# Mutations in a nanobody directed at an IrrE N-terminal-like domain-containing protein

The target, from Micrococcales, had the sequence: MDPELVALAEEMGWHVVYRDLGRRSGEVRSGGVIVINPRKGYLTQRMTLAHELGHVALGHDWGTRHDAAADERAADIWAAGVLIKPDDYRMAEEIVGSHPGALAKELGVTAGLVVYWQQHHQRRGTFLRVVRPAS

The starting nanobody, numbered sequentially along its chain, was: QVQLQESGGGLVQAGGSLRLSCAASGRIGSINVMGWYRQAPGKERELVATISDSGRTNYADSVRGRFTIARDNAKNTVYLQMNSLNPEDTAVYYCNAIGFDPAADRFVAYWGQGTQVTVSS

Co-folded model of the target and the binder:
Amino acid sequence: MDPELVALAEEMGWHVVYRDLGRRSGEVRSGGVIVINPRKGYLTQRMTLAHELGHVALGHDWGTRHDAAADERAADIWAAGVLIKPDDYRMAEEIVGSHPGALAKELGVTAGLVVYWQQHHQRRGTFLRVVRPAS
Amino acid sequence: QVQLQESGGGLVQAGGSLRLSCAASGRIGSINVMGWYRQAPGKERELVATISDSGRTNYADSVRGRFTIARDNAKNTVYLQMNSLNPEDTAVYYCNAIGFDPAADRFVAYWGQGTQVTVSS
């Protein structure tokens, strides 16, 4: 698992645990727990954690909702902003061009997340920073 | 910079009630989510309840039905009404806020310093 992403989850007050979830990749559970399916590949686990943190940051209901398509899209847009740093995008774009498929391969994410980044984050950075009272 | 100030903690007998408050102050953009966490001695910090700016609420299973979270968006203040308290609710309670800062163009998480709640048996 990406240690920076786990550290971000903990700074937001969420604990990451690993459990077999069958076909599901992850979920938000009560008590501030994000569950990641360890049966999935590394990149899937990383993208799943970022997606679940998107639900946390946006105040979505915990657990699974069938009628929450807008929530799922919003969580992915949020996740794209966390997973794709502007400098990394710029360097990847200089190497492989702007096609989402090529960028996704270079950046280690899905083409869908690259498209969300281009649409929502390219002209501004969006990611979470933790502010503590006694820094 | 945003500061969170908790109040309303104290000592109460089992079966009693307390109301916690947390006010956000400083240069506030938008606060998407406010919530309460707690940590008892020797235990990990646990999330108690959250409320979004649209009023969506989440509760830990251990407090559902006993605790109620409420929010005043105009004052950037969150409240936790705690009823039917038992000794296992004894902890330091921390306020948390997650929001978007338009000047920095990024999401930011803020934490309060905590307020003690002690429930005597």

In the starting model, the nanobody's CDR2 met the target loop spanning His60 to Trp62, and its framework covered target Gly13, Trp14, Gly31 and Gly32. CDR3 touched target Ala57 and Trp78 and paired with the backbone of the target's tail. All structures and binding effects described here were computed, and none was measured in a laboratory.

Each variant was built on the best design so far, the incumbent, and compared with it. Residues belong to the nanobody unless assigned to the target.

## Phenylalanine in place of Asn58, alanine in place of Phe107, valine in place of Tyr110

Asn58 hydrogen-bonded to the backbone of target His60 and Trp62, Phe107 rested on target Trp78, and Tyr110 touched target Val131. One would expect this variant to bind far more weakly than the incumbent. It could not be placed reliably on the target. Lost hydrogen bonds and aromatic surface were plausible causes, although no single mutation could be blamed.

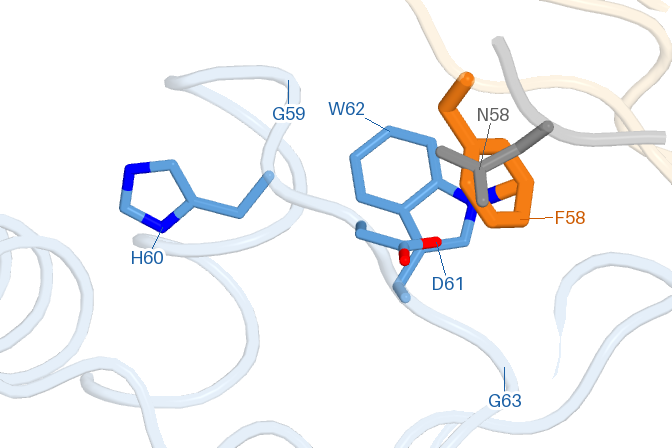
Phenylalanine (orange) in place of Asn58 (gray), with target residues Gly59 to Gly63 (blue). Each close-up shows one of several predicted models, with close polar atoms joined by dashes; the description keeps to bonds found in a majority of the models.

## Tyrosine in place of Ala109

Ala109, in CDR3, touched target Val130 and paired with the backbone of target Arg129 and Val131. With tyrosine engineered in, the target was predicted to find the nanobody a looser partner. The ring reached target Met12, but the backbone bonds disappeared, suggesting that its bulk pushed the chains out of register.

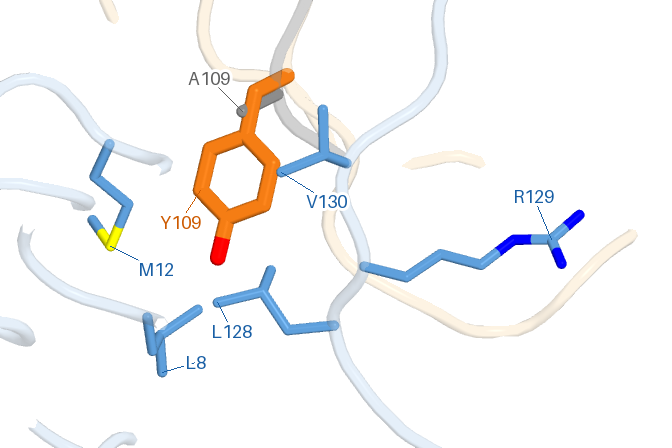
Tyrosine in place of Ala109, with target Met12, Arg129 and Val130.

## Tyrosine in place of Asn32, asparagine in place of Ser54

Asn32, in CDR1, grazed target Ala57 and Leu58, while Ser54, in CDR2, had no lasting contact. The pair was predicted to leave the nanobody a poorer binder. Tyr32 met target Leu128 and Arg132, Asn54 remained free, and Val33 lost target Leu58. The new contacts may have come at the expense of the original fit.

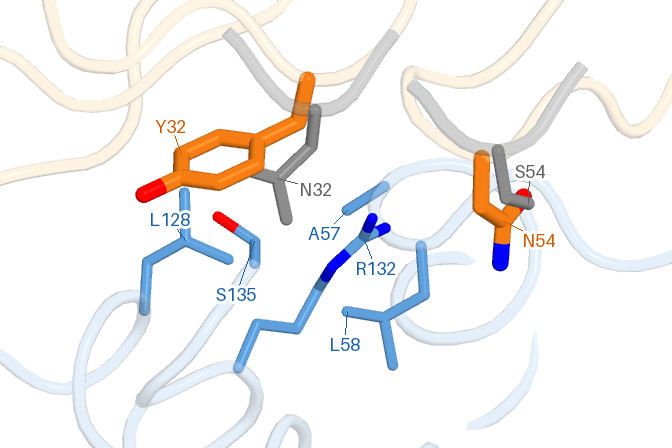
Tyrosine in place of Asn32 and asparagine in place of Ser54, with target Ala57, Leu58, Leu128 and Arg132.

## Valine in place of Thr50

Thr50, in CDR2, only brushed target Trp62. The valine variant was expected to bind more tightly, and it became the incumbent. Val50 settled against the indole, plausibly helped by exchanging a hydroxyl for a methyl group. Asn32 also gained a hydrogen bond to the backbone of target Ala57, while some other contacts lapsed, so the benefit may not have been purely local.

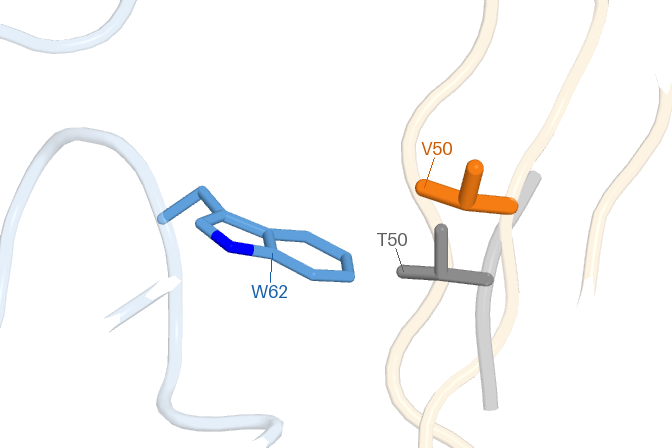
Valine in place of Thr50, with target Trp62.

## Tryptophan in place of Phe100, isoleucine in place of Ala109

Phe100, in CDR3, skimmed target Arg124, and Ala109 still paired with the target's tail. With both mutations, the target was predicted to find the nanobody an essentially unchanged partner, and neither was kept. Trp100 leaned on target Arg124, and Ile109 added target Met12 and Leu128 while preserving the backbone bonds. Contacts lost by Asn32 and Arg106 may have offset these gains.

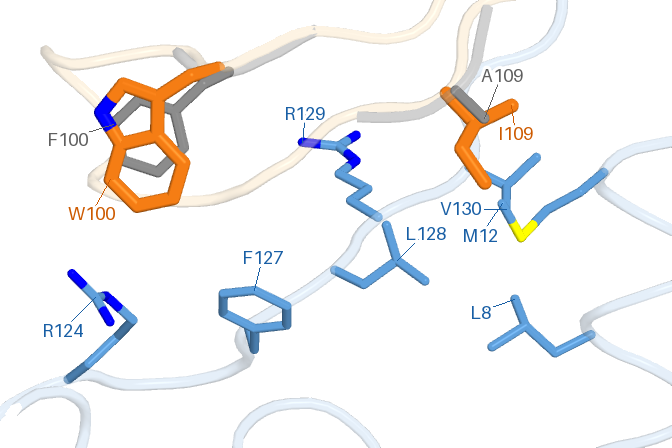
Isoleucine in place of Ala109 and tryptophan in place of Phe100, with target Met12, Arg124, Leu128 and Val130.

## Glycine in place of Arg106, tyrosine in place of Val108

In CDR3, Arg106 lay along target Thr126, Phe127 and the like-charged Arg129, and Val108 touched target Val131. The mutations were predicted to make a poorer binder. Tyr108 added target Arg129, but Gly106 made only faint contacts. Lost packing and a more flexible loop perhaps outweighed any relief of charge repulsion.

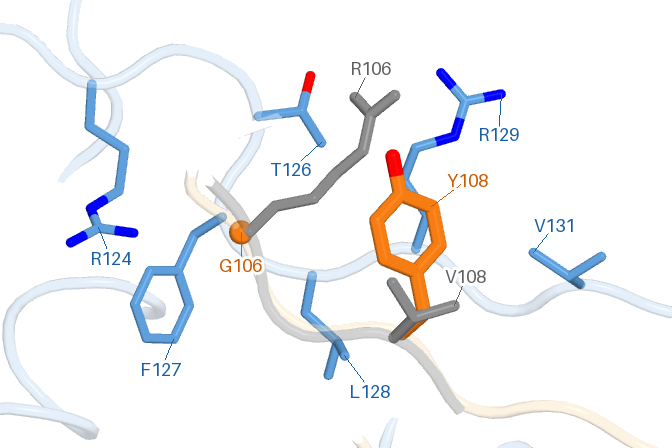
Glycine in place of Arg106 and tyrosine in place of Val108, with target Thr126, Phe127, Arg129 and Val131.

## Asparagine in place of Arg106

Arg106 again started against target Thr126, Phe127 and Arg129. One would expect the asparagine variant to bind more weakly. Asn106 hydrogen-bonded to the backbone of target Phe127 but no longer reached target Arg129. Arginine's long side chain apparently contributed more than its charge cost.

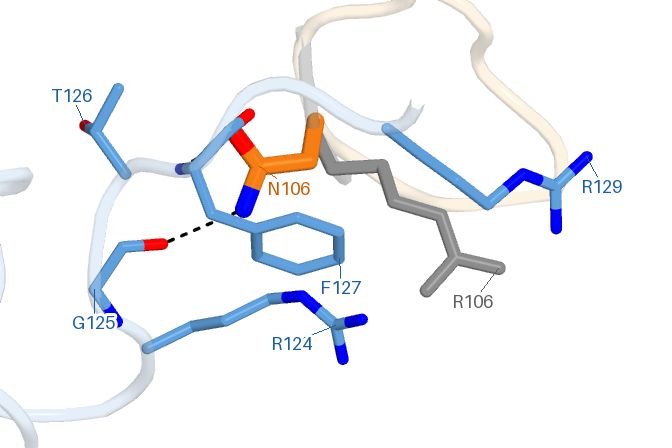
Asparagine in place of Arg106, with target Thr126, Phe127 and Arg129.

## Tyrosine in place of Asn32, lysine in place of Asn58, proline in place of Phe107

Asn32 bonded to the backbone of target Ala57, and Asn58 touched target Trp62. Phe107 sat among target Leu58, Trp78, Phe127 and Leu128 and paired with the tail's backbone. With these mutations, the target was predicted to find the nanobody a far looser partner. No dependable arrangement emerged. Proline lacks both an aromatic ring and a backbone hydrogen-bond donor, but the other mutations may have shared responsibility.

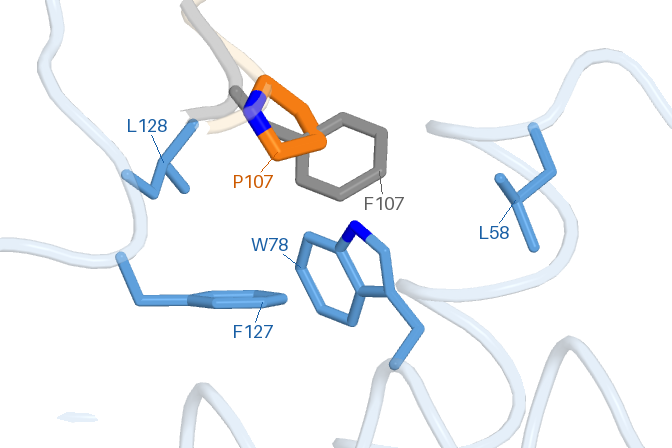
Proline in place of Phe107, laid onto the earlier design's pose, with target Leu58, Trp78, Phe127 and Leu128.

## Threonine in place of Ile28, tryptophan in place of Phe107

Ile28, in CDR1, had no persistent contact, whereas Phe107 occupied the hydrophobic patch around target Trp78. The pair was predicted to yield a better binder and was carried forward. The nanobody shifted, and Trp107 lay against target Ala57 and Trp78 without the former backbone pairing. Framework residues Tyr37 and Leu47 gained hydrogen bonds to the backbone of target Met12 and Gly31, respectively. Since Thr28 remained unengaged, the larger ring was the likelier cause, though it was not tested alone.

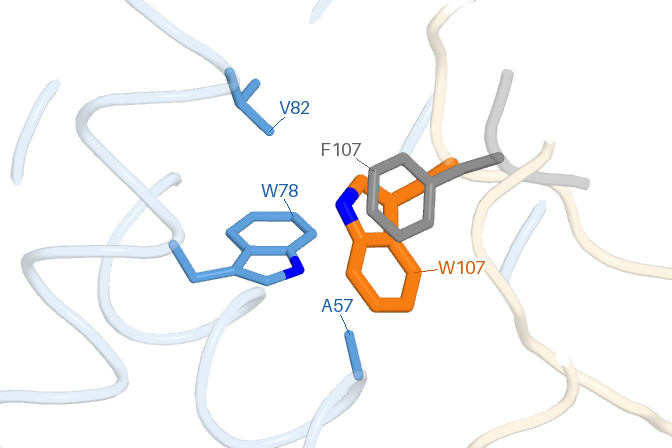
Tryptophan in place of Phe107, with the old binder laid onto the new pose, beside target Ala57, Trp78 and Val82.

## Isoleucine in place of Asn32, tyrosine in place of Phe100, phenylalanine in place of Trp107

Asn32 now only grazed target Ala57 and Leu58, Phe100 had no regular contact, and Trp107 rested on target Ala57 and Trp78. One would expect this variant to bind far more weakly. Its position on the target was uncertain. Phenylalanine had served at 107 earlier, so the smaller ring alone seemed an incomplete explanation.

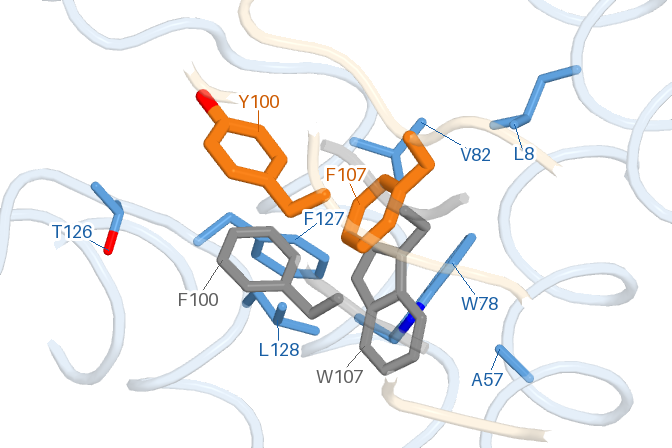
Phenylalanine in place of Trp107 and tyrosine in place of Phe100, with target Ala57, Trp78, Val82 and Phe127.

## Tyrosine in place of Asp105, leucine in place of Ala109

Asp105, in CDR3, formed a salt bridge with target Arg124. Ala109 now lay against target Glu11 and Met12, its backbone bonded to the former. The target was predicted to find this variant a looser partner. The nanobody moved, Tyr105 bonded to the backbone of target His120, and Leu109 paired with the tail. Salt bridges to target Arg124 and, from Arg56, to target Asp71 vanished, a plausible reason for the decline.

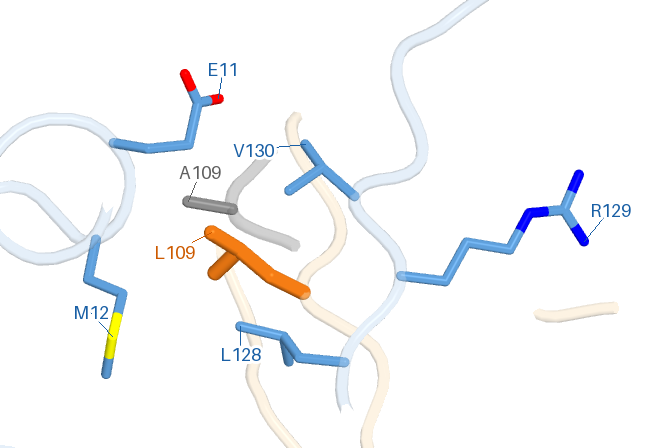
Leucine in place of Ala109, with target Glu11, Met12, Arg129 and Val130.

## Isoleucine in place of Ser30, threonine in place of Val50, tyrosine in place of Phe100

Neither Ser30, in CDR1, nor Phe100 held a stable contact, and Val50 by now only brushed target Trp62. These mutations were predicted to make a better binder, and all were retained. Thr50 rested on target Trp62, Tyr100 grazed target Arg124, Ile30 stayed free, and Tyr37 gained a bond to the backbone of target Gly13. These modest changes did not clearly explain the gain. The better residue at 50 may depend on the pose or on the accompanying mutations.

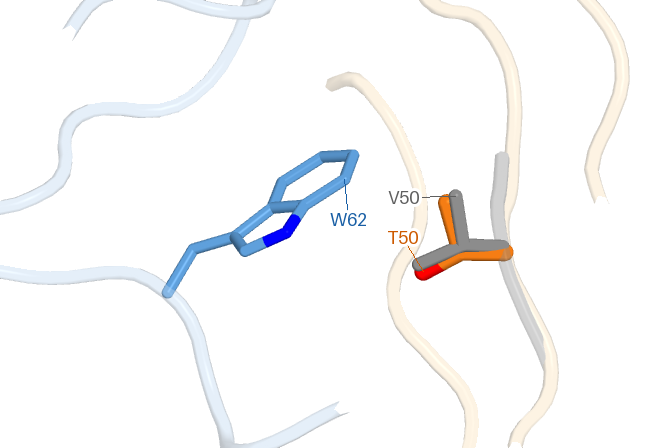
Threonine in place of Val50, with target Trp62.

## Tyrosine in place of Val33

Val33, in CDR1, sat against target Leu58. One would expect the tyrosine variant to bind far more weakly. Tyr33 met target Val56 and Ala57 instead, while Arg56 lost its salt bridge to target Asp61 and Tyr37 its bond to target Gly13. The ring probably needed more room than was available, disturbing neighbouring contacts.

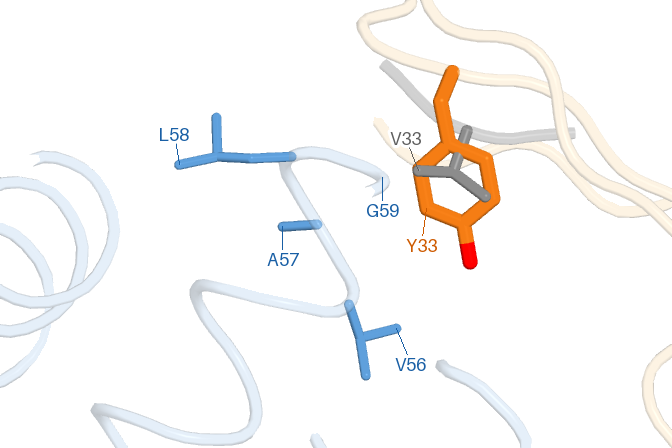
Tyrosine in place of Val33, with target Val56, Ala57 and Leu58.

## Histidine in place of Tyr100, valine in place of Asp105, glutamine in place of Arg106

Tyr100 skimmed target Arg124, while Asp105 and Arg106 formed salt bridges with target Arg124 and Glu11, respectively. The target was predicted to find this variant a looser partner. In a shifted pose, His100 had no sustained contact, Val105 brushed target Arg123, and Gln106 hydrogen-bonded to target Thr126 and Arg129. These neutral bonds presumably could not replace the charge pairs.

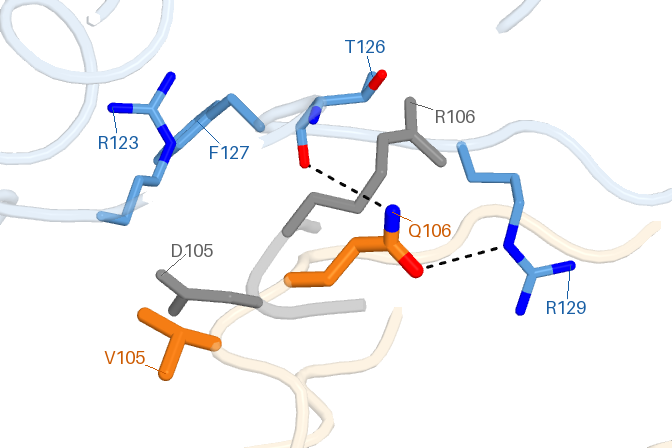
Valine in place of Asp105 and glutamine in place of Arg106, with the old binder laid onto the new pose, beside target Arg123, Thr126 and Arg129.

## Histidine in place of Tyr59

Tyr59, in CDR2, made only glancing contact with target Trp62. Histidine was predicted to leave binding about the same and was not adopted. His59 was equally peripheral, which probably accounted for the tolerance.

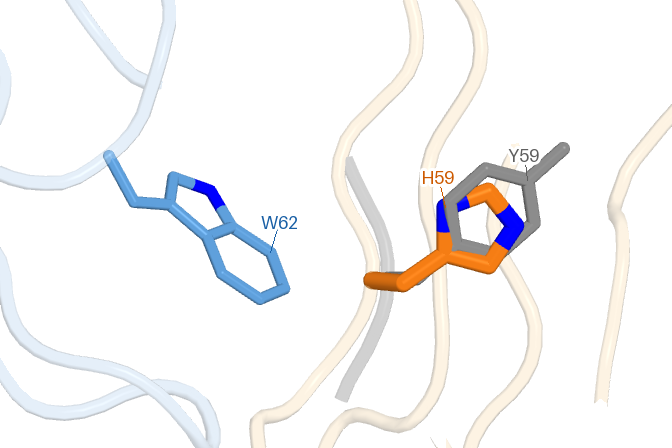
Histidine in place of Tyr59, with target Trp62.

## The best design and the target's preferences

The best design carried Thr28, Ile30, Tyr100 and Trp107, with position 50 restored to threonine. It was predicted to bind far better than the starting nanobody, through a confidently modelled interface.

Its sequence was: QVQLQESGGGLVQAGGSLRLSCAASGRTGIINVMGWYRQAPGKERELVATISDSGRTNYADSVRGRFTIARDNAKNTVYLQMNSLNPEDTAVYYCNAIGYDPAADRWVAYWGQGTQVTVSS

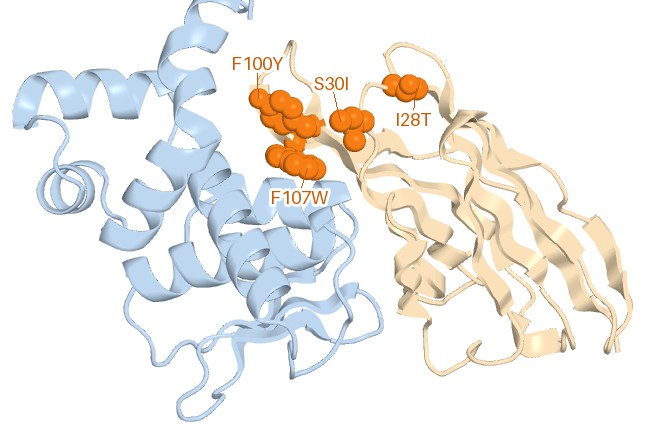
The final complex, with the target in pale blue, the binder in pale orange and side chains differing from the start as orange spheres.

The predictions favored a large aromatic at 107 against target Ala57 and Trp78, with compact side chains at 33 beside target Leu58 and at 50 beside target Trp62. Charges were best kept complementary: Arg56 with target Asp61 and Asp71, Asp105 with target Arg124, and Arg106 with target Glu11. Asn58 bonded to the backbone of the target's His60–Trp62 loop, while Tyr37, Asn96, Ala109 and Trp111 bonded to target Glu11 through Gly13. Leu47 and Ile98 supplied hydrophobic packing, although several of these positions were never varied.

The predictions argued against tyrosine at 33 or 109 and against shortening Arg106. Every variant that replaced Asn32, Asn58 or Asp105, or reduced the side chain at 107, was also predicted to bind more weakly, though always alongside other mutations.